# Mutations in a nanobody modelled against an EfeO-type cupredoxin-like domain

The target was an EfeO-type cupredoxin-like domain-containing protein from Nitrosomonadales.

Target sequence: MKISLLLLTWAYLGLVTISMTVSAAPNEISREQQARKPITVTIDAFQFQPDEIMIKRGQSIIFINKDEVPHTVTPDKNRHFIPSGIIKGGEQHEVLFESVGVQDYSCDFHPSMRGRVIVK

Starting nanobody, numbered sequentially along the chain: QVQLVESGGSLVQPGGSLRLSCAASGRTFLIKAIGWFRQAPGKEREFVAAIKWDDGSTNYADSAKGRFTLSRDNTKNTVYLQMNSLKPDDTAVYYCAASPIGDDVEDRRSYAYWGQGTQVTVSS

Co-folded model of the target and the binder:
Amino acid sequence: MKISLLLLTWAYLGLVTISMTVSAAPNEISREQQARKPITVTIDAFQFQPDEIMIKRGQSIIFINKDEVPHTVTPDKNRHFIPSGIIKGGEQHEVLFESVGVQDYSCDFHPSMRGRVIVK
Amino acid sequence: QVQLVESGGSLVQPGGSLRLSCAASGRTFLIKAIGWFRQAPGKEREFVAAIKWDDGSTNYADSAKGRFTLSRDNTKNTVYLQMNSLKPDDTAVYYCAASPIGDDVEDRRSYAYWGQGTQVTVSS
Repeated sequence: MKISLLLLTWAYLGLVTISMTVSAAPNEISREQQARKPITVTIDAFQFQPDEIMIKRGQSIIFINKDEVPHTVTPDKNRHFIPSGIIKGGEQHEVLFESVGVQDYSCDFHPSMRGRVIVK
Repeated sequence: QVQLVESGGSLVQPGGSLRLSCAASGRTFLIKAIGWFRQAPGKEREFVAAIKWDDGSTNYADSAKGRFTLSRDNTKNTVYLQMNSLKPDDTAVYYCAASPIGDDVEDRRSYAYWGQGTQVTVSS
């Protein structure tokens, strides 16, 4: 499955630029104003880059496949993040991380390709 | 992992025939389709033919229809490409590829595993 989550907690792609001119404002933080730039991991030369990353619960990572061959982002243990499914060469896929803890993953097609997301 | 080894490429005259072989090994249970692609000098890699592993159905590029035939040996994890009526335009490196997907068999981006290639040269 492709892009599975855009409506869950944030919009990304063409993200709303948050102005810092009001950093002292006592504001009600809107989801759009708190929208963060996408966190990305690149798949290149059969490697996840970076292969270890720390994020907050509820954040997503966009996995961008720069290889010509397909890859997957699959949890090593069924730890409640939904696997990416197949990411064809030149494509990308967003993975949502909702469970706190260390989330190890690999590619189903190339088991030596490993990565880690630390979710806090 | 799946490893693929092509063989059978050689020099032949126009009108000749060749049989290419693709032997799969390793985690072959992952294979949903085997495809042949080719790349001539200065050109992009293009689809030639594919066979689906589950039902044996085949798909051929227009340039291959009527001249090339895919088959497989059910006991050896091996696929054969019989190429008849070869033309100089068939000169290329031929690559065997395996797809763990089984769909979009003409799309090279569906293939996770690739062999090293075997050279076919058709020369008068």

None of these nanobodies was made or assayed, and all structures and binding effects are computed predictions.

1. The double mutation P100L/I101V, in CDR3 of the starting nanobody, was predicted to destabilize the complex severely. P100 had rested against the target's F109, and I101 against the target's P70 and I86, but the variant could not be placed on the target with confidence. Although both replacements were nonpolar, leucine lifted the constraint that proline puts on the backbone, and valine shortened the neighboring side chain by one carbon. Either could have spoiled the fit, and the starting design remained the current lead.

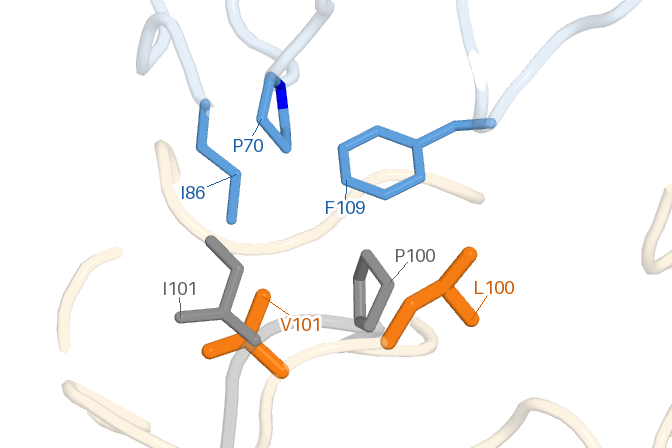
P100L/I101V beside target P70, I86 and F109, with old side chains in gray, new ones in orange and target residues in blue. In every panel, a dashed line is a polar contact in that particular model; the text follows the consensus of the predictions, so the two can differ.

2. I101Y, made alone, was computed to be strongly unfavorable. The nonpolar contact of isoleucine with target P70 and I86 gave way to a model with no reliable binding orientation. A rigid aromatic ring tipped with a hydroxyl may have been too bulky for the space beside those residues. The mutation was not kept.

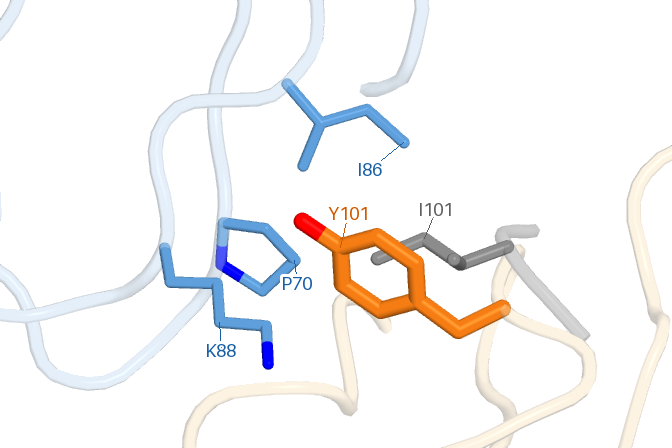
I101Y with target P70, I86 and K88.

3. R27G/I101T was predicted to leave the stability of the complex essentially unchanged. In CDR1, R27 had only grazed target D108 and P111, and glycine made no lasting contact. Threonine at 101 still lay against target I86 but no longer against P70. Being compact and beta-branched like isoleucine, it may have been an adequate substitute, though the two mutations could also have offset each other. The starting design stayed in place.

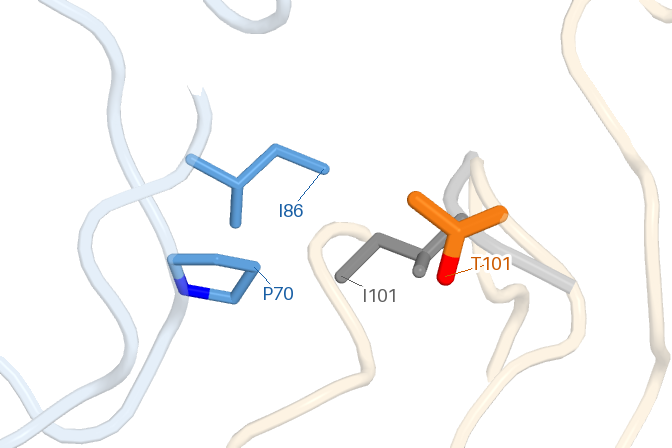
I101T with target P70 and I86.

4. The CDR3 mutation A112S was computed to be highly unfavorable. A112 had packed against target P70 and F109 while its backbone formed a hydrogen bond to target H110; with serine, no dependable complex emerged. The mutation added only a hydroxyl, which suggested that this spot had little spare room or could not repay the cost of removing a polar group from water. Alanine was retained.

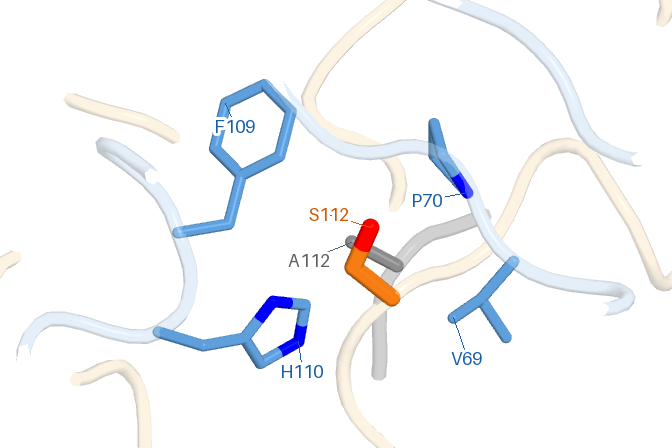
A112S among target V69, P70, F109 and H110.

5. D104W, also in CDR3, was predicted to destabilize the complex greatly. The aspartate had formed a salt bridge with target K88, whereas the tryptophan variant had no well-defined position on the target. Loss of the negative charge, the bulk of the indole ring, or both could have been responsible. The current lead was unchanged.

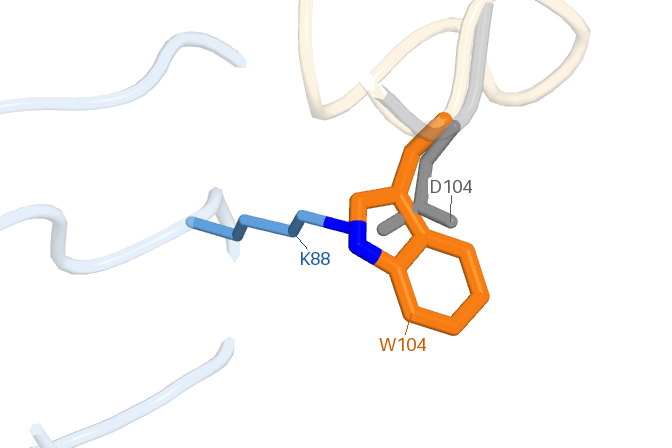
D104W near target K88, with the variant laid onto the earlier design's pose.

6. A large destabilization of the complex was predicted for P100R. Proline had presented its compact ring to target F109, and the arginine variant could not be docked convincingly. A long, charged side chain was probably a poor substitute at this nonpolar contact. Both variants that replaced P100 had fared badly, consistent with an additional role for proline in shaping CDR3, and it was kept.

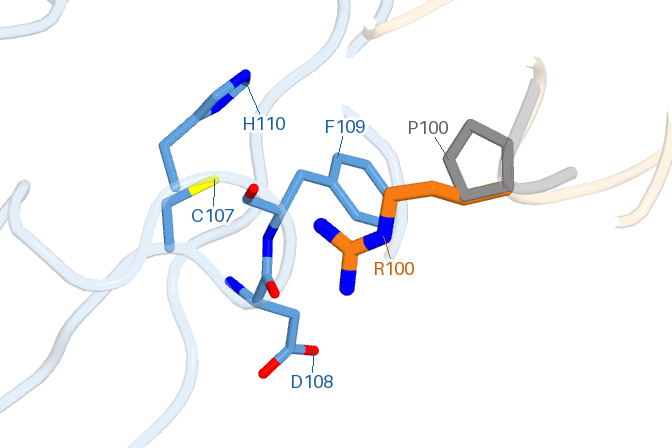
P100R near target C107, D108, F109 and H110, with the variant superimposed on the earlier design's pose.

7. R27F/D104N was computed to be unfavorable. The parent had a glancing contact from R27 to target D108 and P111 and a salt bridge from D104 to target K88, while the variant's binding mode was uncertain. Asparagine resembles aspartate in size but is neutral, so weaker attraction to the lysine was a plausible cause. The new phenylalanine in CDR1 could also have contributed, and neither mutation was adopted.

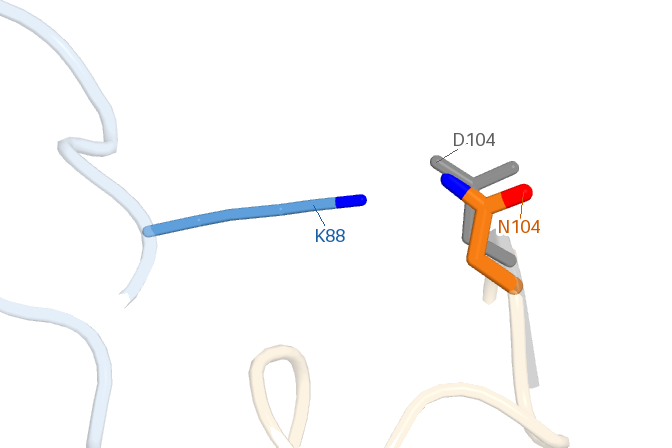
D104N with target K88.

8. D54S/Y113D was predicted to stabilize the complex. Position 54, in CDR2, made no persistent target contact with either side chain. In CDR3, Y113 had packed against target F109 and hydrogen-bonded to its backbone, whereas D113 formed a hydrogen bond to target H110, a histidine being a suitable partner for a carboxylate. The nanobody's Q1 also gained a main-chain hydrogen bond with target F109, and its R27 settled against target P111. Removing the large ring may have let these residues approach, although this variant alone could not apportion the gain between the mutations. Both were carried into the new current lead.

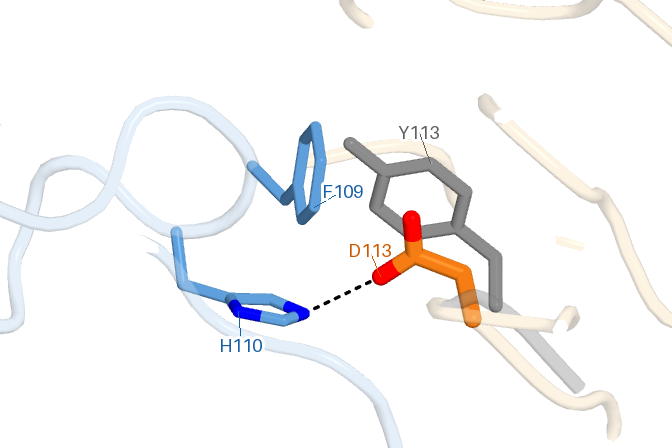
Y113D with target F109 and H110.

9. On that background, I101F was computed to be strongly unfavorable. Isoleucine had packed on target I86 in the current lead; phenylalanine reached P70 and F109 as well, and the nanobody's S110 gained a hydrogen bond to target K88. These added contacts did not explain the result. Because tyrosine had also fared badly, the likelier inference was that an aromatic ring strained the fit here, with or without a hydroxyl. I101 stayed.

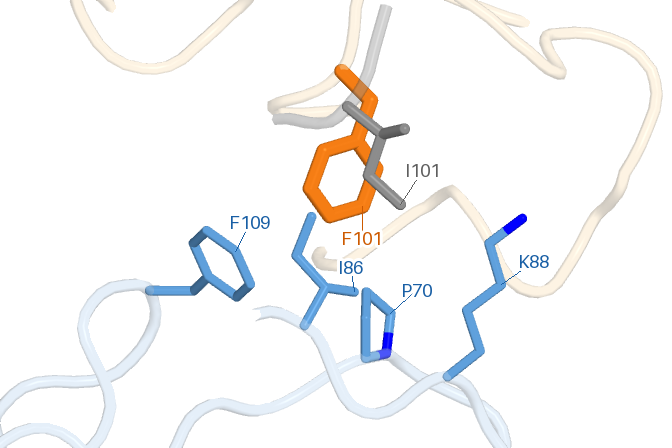
I101F with target P70, I86, K88 and F109.

10. The CDR3 pair R109K/S110W was predicted to destabilize the complex severely. R109 had lain against target K88 despite their like charges, donated a hydrogen bond to the backbone of target G89 and formed a salt bridge with target E91. S110 had only brushed target P70 and K88. No trustworthy arrangement was found for the variant. Lysine preserved the charge but lacked arginine's reach and its broad hydrogen-bonding group, while tryptophan may have crowded the interface. Their effects could not be separated, and both were discarded.

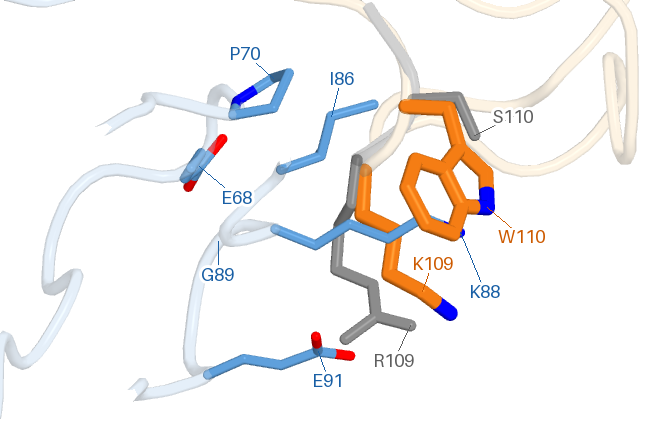
R109K/S110W near target E68, P70, I86, K88, G89 and E91, with the variant laid onto the earlier design's pose.

11. Y111A, in CDR3, was computed to be highly unfavorable. Tyrosine and alanine both made only marginal contact with target V69 and P70, so the interface offered no direct explanation. The ring may instead have supported the nanobody's own loop, helping to position the adjacent A112. Tyrosine was retained.

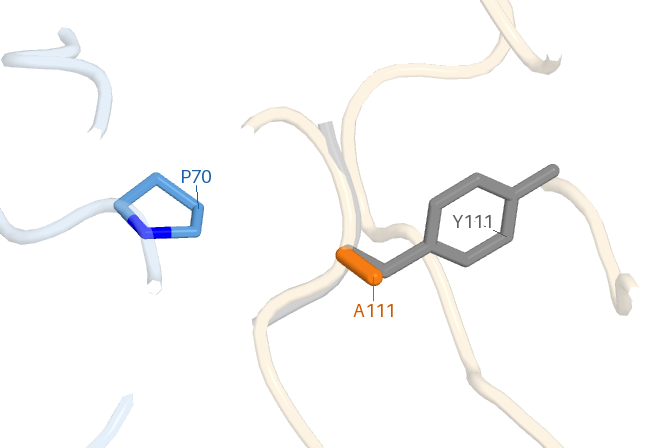
Y111A with target P70.

12. The CDR1 mutation L30I was predicted to stabilize the complex. Leucine had skimmed target D108 and F109, and isoleucine skimmed F109 alone, a difference too small to account for the gain. Moving the branch point closer to the backbone may have altered how CDR1 packed within the nanobody. L30I joined D54S and Y113D in the current lead.

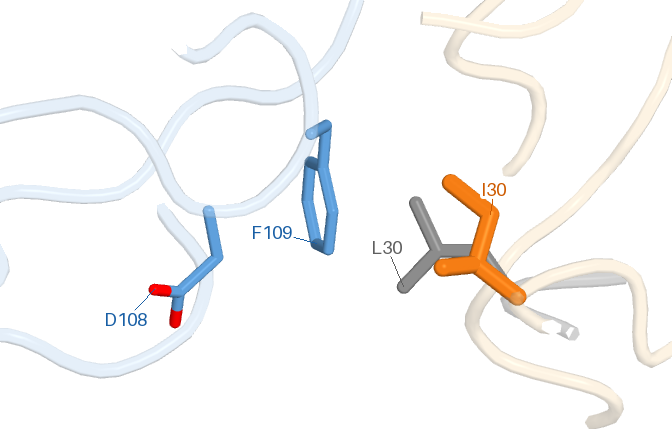
L30I with target D108 and F109.

13. For Y111N/A112V, the computed effect was strongly unfavorable. The light touch of Y111 on target V69 and P70, the packing of A112 on P70 and F109, and its backbone hydrogen bond to H110 could not be assessed in the variant, whose placement was unreliable. Earlier single mutations had shown both positions to be sensitive. Asparagine may have removed support from the loop, and valine may have overfilled the space that suited alanine. Neither was kept.

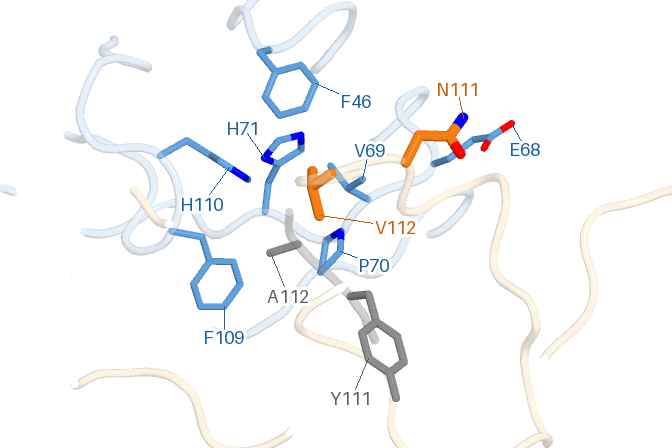
Y111N/A112V near target F46, E68, V69, P70, H71, F109 and H110, with the variant superimposed on the earlier design's pose.

14. Y111M was predicted to destabilize the complex. Methionine, like tyrosine, scarcely reached target V69 and P70, but the main-chain hydrogen bond between the nanobody's Q1 and target F109 disappeared. The penalty was milder than that of alanine on the preceding lead, suggesting that a long, flexible side chain could supply part of the support given by the ring. The current lead kept Y111.

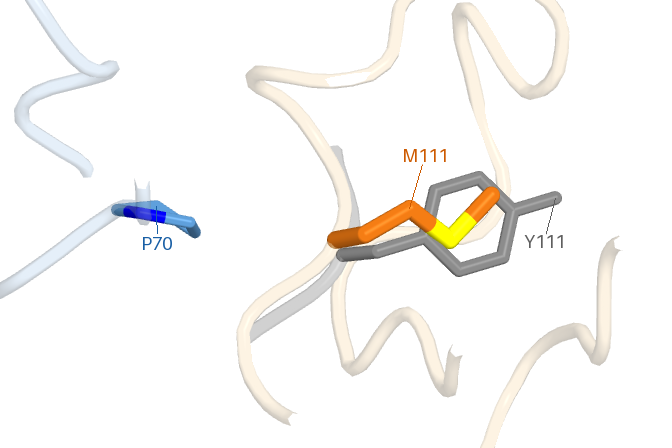
Y111M with target P70.

15. S99D, near the start of CDR3, was computed to be favorable. Neither serine nor aspartate contacted the target consistently, but other nanobody residues changed partners. I101 gained packing against target F109, and D103 replaced D104 in a salt bridge with target K88. The mutation therefore appeared to act indirectly, perhaps by adjusting the conformation of the loop. It was added to the current lead.

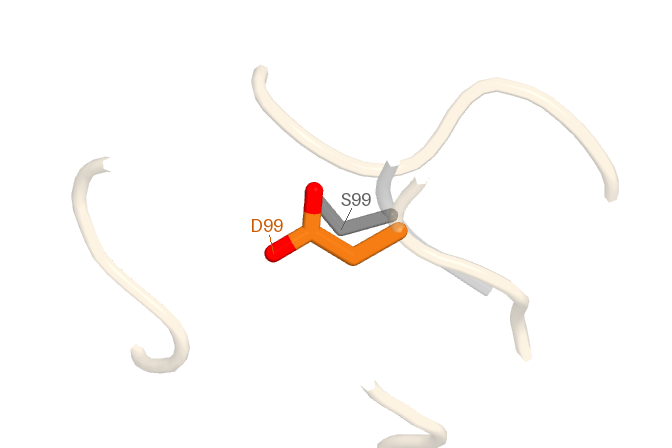
S99D, with no target residue close enough to be drawn.

16. The reversion D113Y was predicted to destabilize the complex. Tyrosine recovered its packing on target F109 and its hydrogen bond to that residue's backbone, in place of the aspartate's hydrogen bond to target H110. The nanobody also lost the packing of Q1 on target H110 and of R27 on target P111. This single mutation isolated the preference for aspartate on this background and supported the inference that the ring kept neighboring nanobody residues away from the target. D113 was retained.

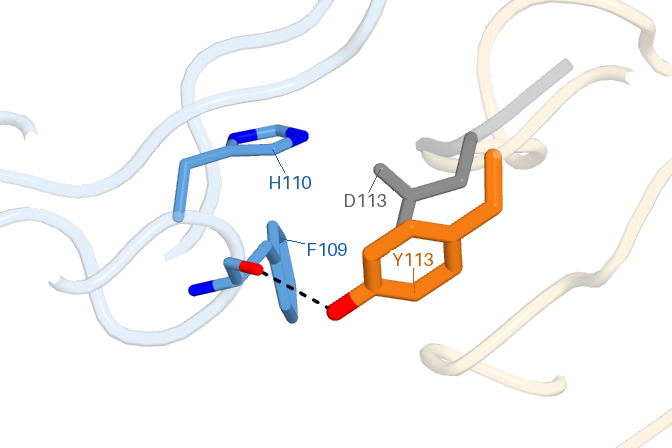
D113Y with target F109 and H110.

The best design overall was L30I/D54S/S99D/Y113D. It had a confidently modelled interface and was predicted to form a far more stable complex than the starting nanobody.

Final sequence: QVQLVESGGSLVQPGGSLRLSCAASGRTFIIKAIGWFRQAPGKEREFVAAIKWSDGSTNYADSAKGRFTLSRDNTKNTVYLQMNSLKPDDTAVYYCAADPIGDDVEDRRSYADWGQGTQVTVSS

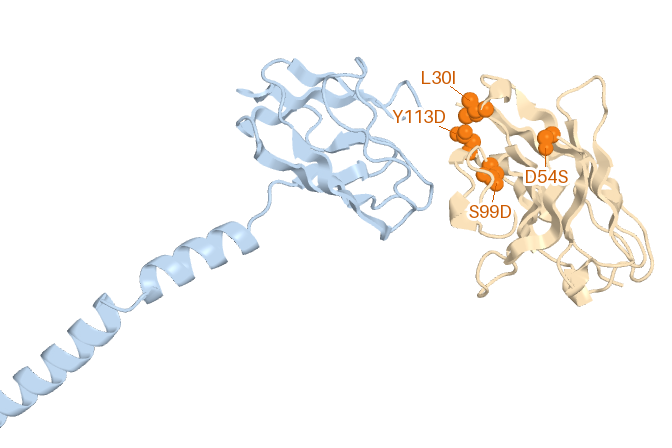
The whole final complex, with the target in pale blue, the nanobody in pale orange and the side chains that differ from the start as orange spheres.

The predictions favored a binder that met this target's loops with compact, nonpolar CDR3 side chains: P100 against target F109, I101 against P70, I86 and F109, and A112 against P70 and F109 with its backbone bonded to H110. Around this center, the final model paired complementary charges. The nanobody's D103 and D107 engaged target K88, which also bonded to its S110, while its R108 and R109 engaged target E68 and E91, respectively. Several of these pairings were never probed individually.

At position 113, the predictions preferred an aspartate bonded to target H110, with the nanobody's Q1 resting on that histidine and its R27 reaching target D108 and P111. They also favored Y111, I30 and D99, which had little or no target contact and may have shaped the loops; S54 was carried along without evidence of its own benefit. The changes to avoid, by these predictions, were replacing P100, placing an aromatic ring at 101 or 113, enlarging A112 and removing the ring of Y111. Variants that removed the charge of D104 or altered R109 and S110 together were also disfavored.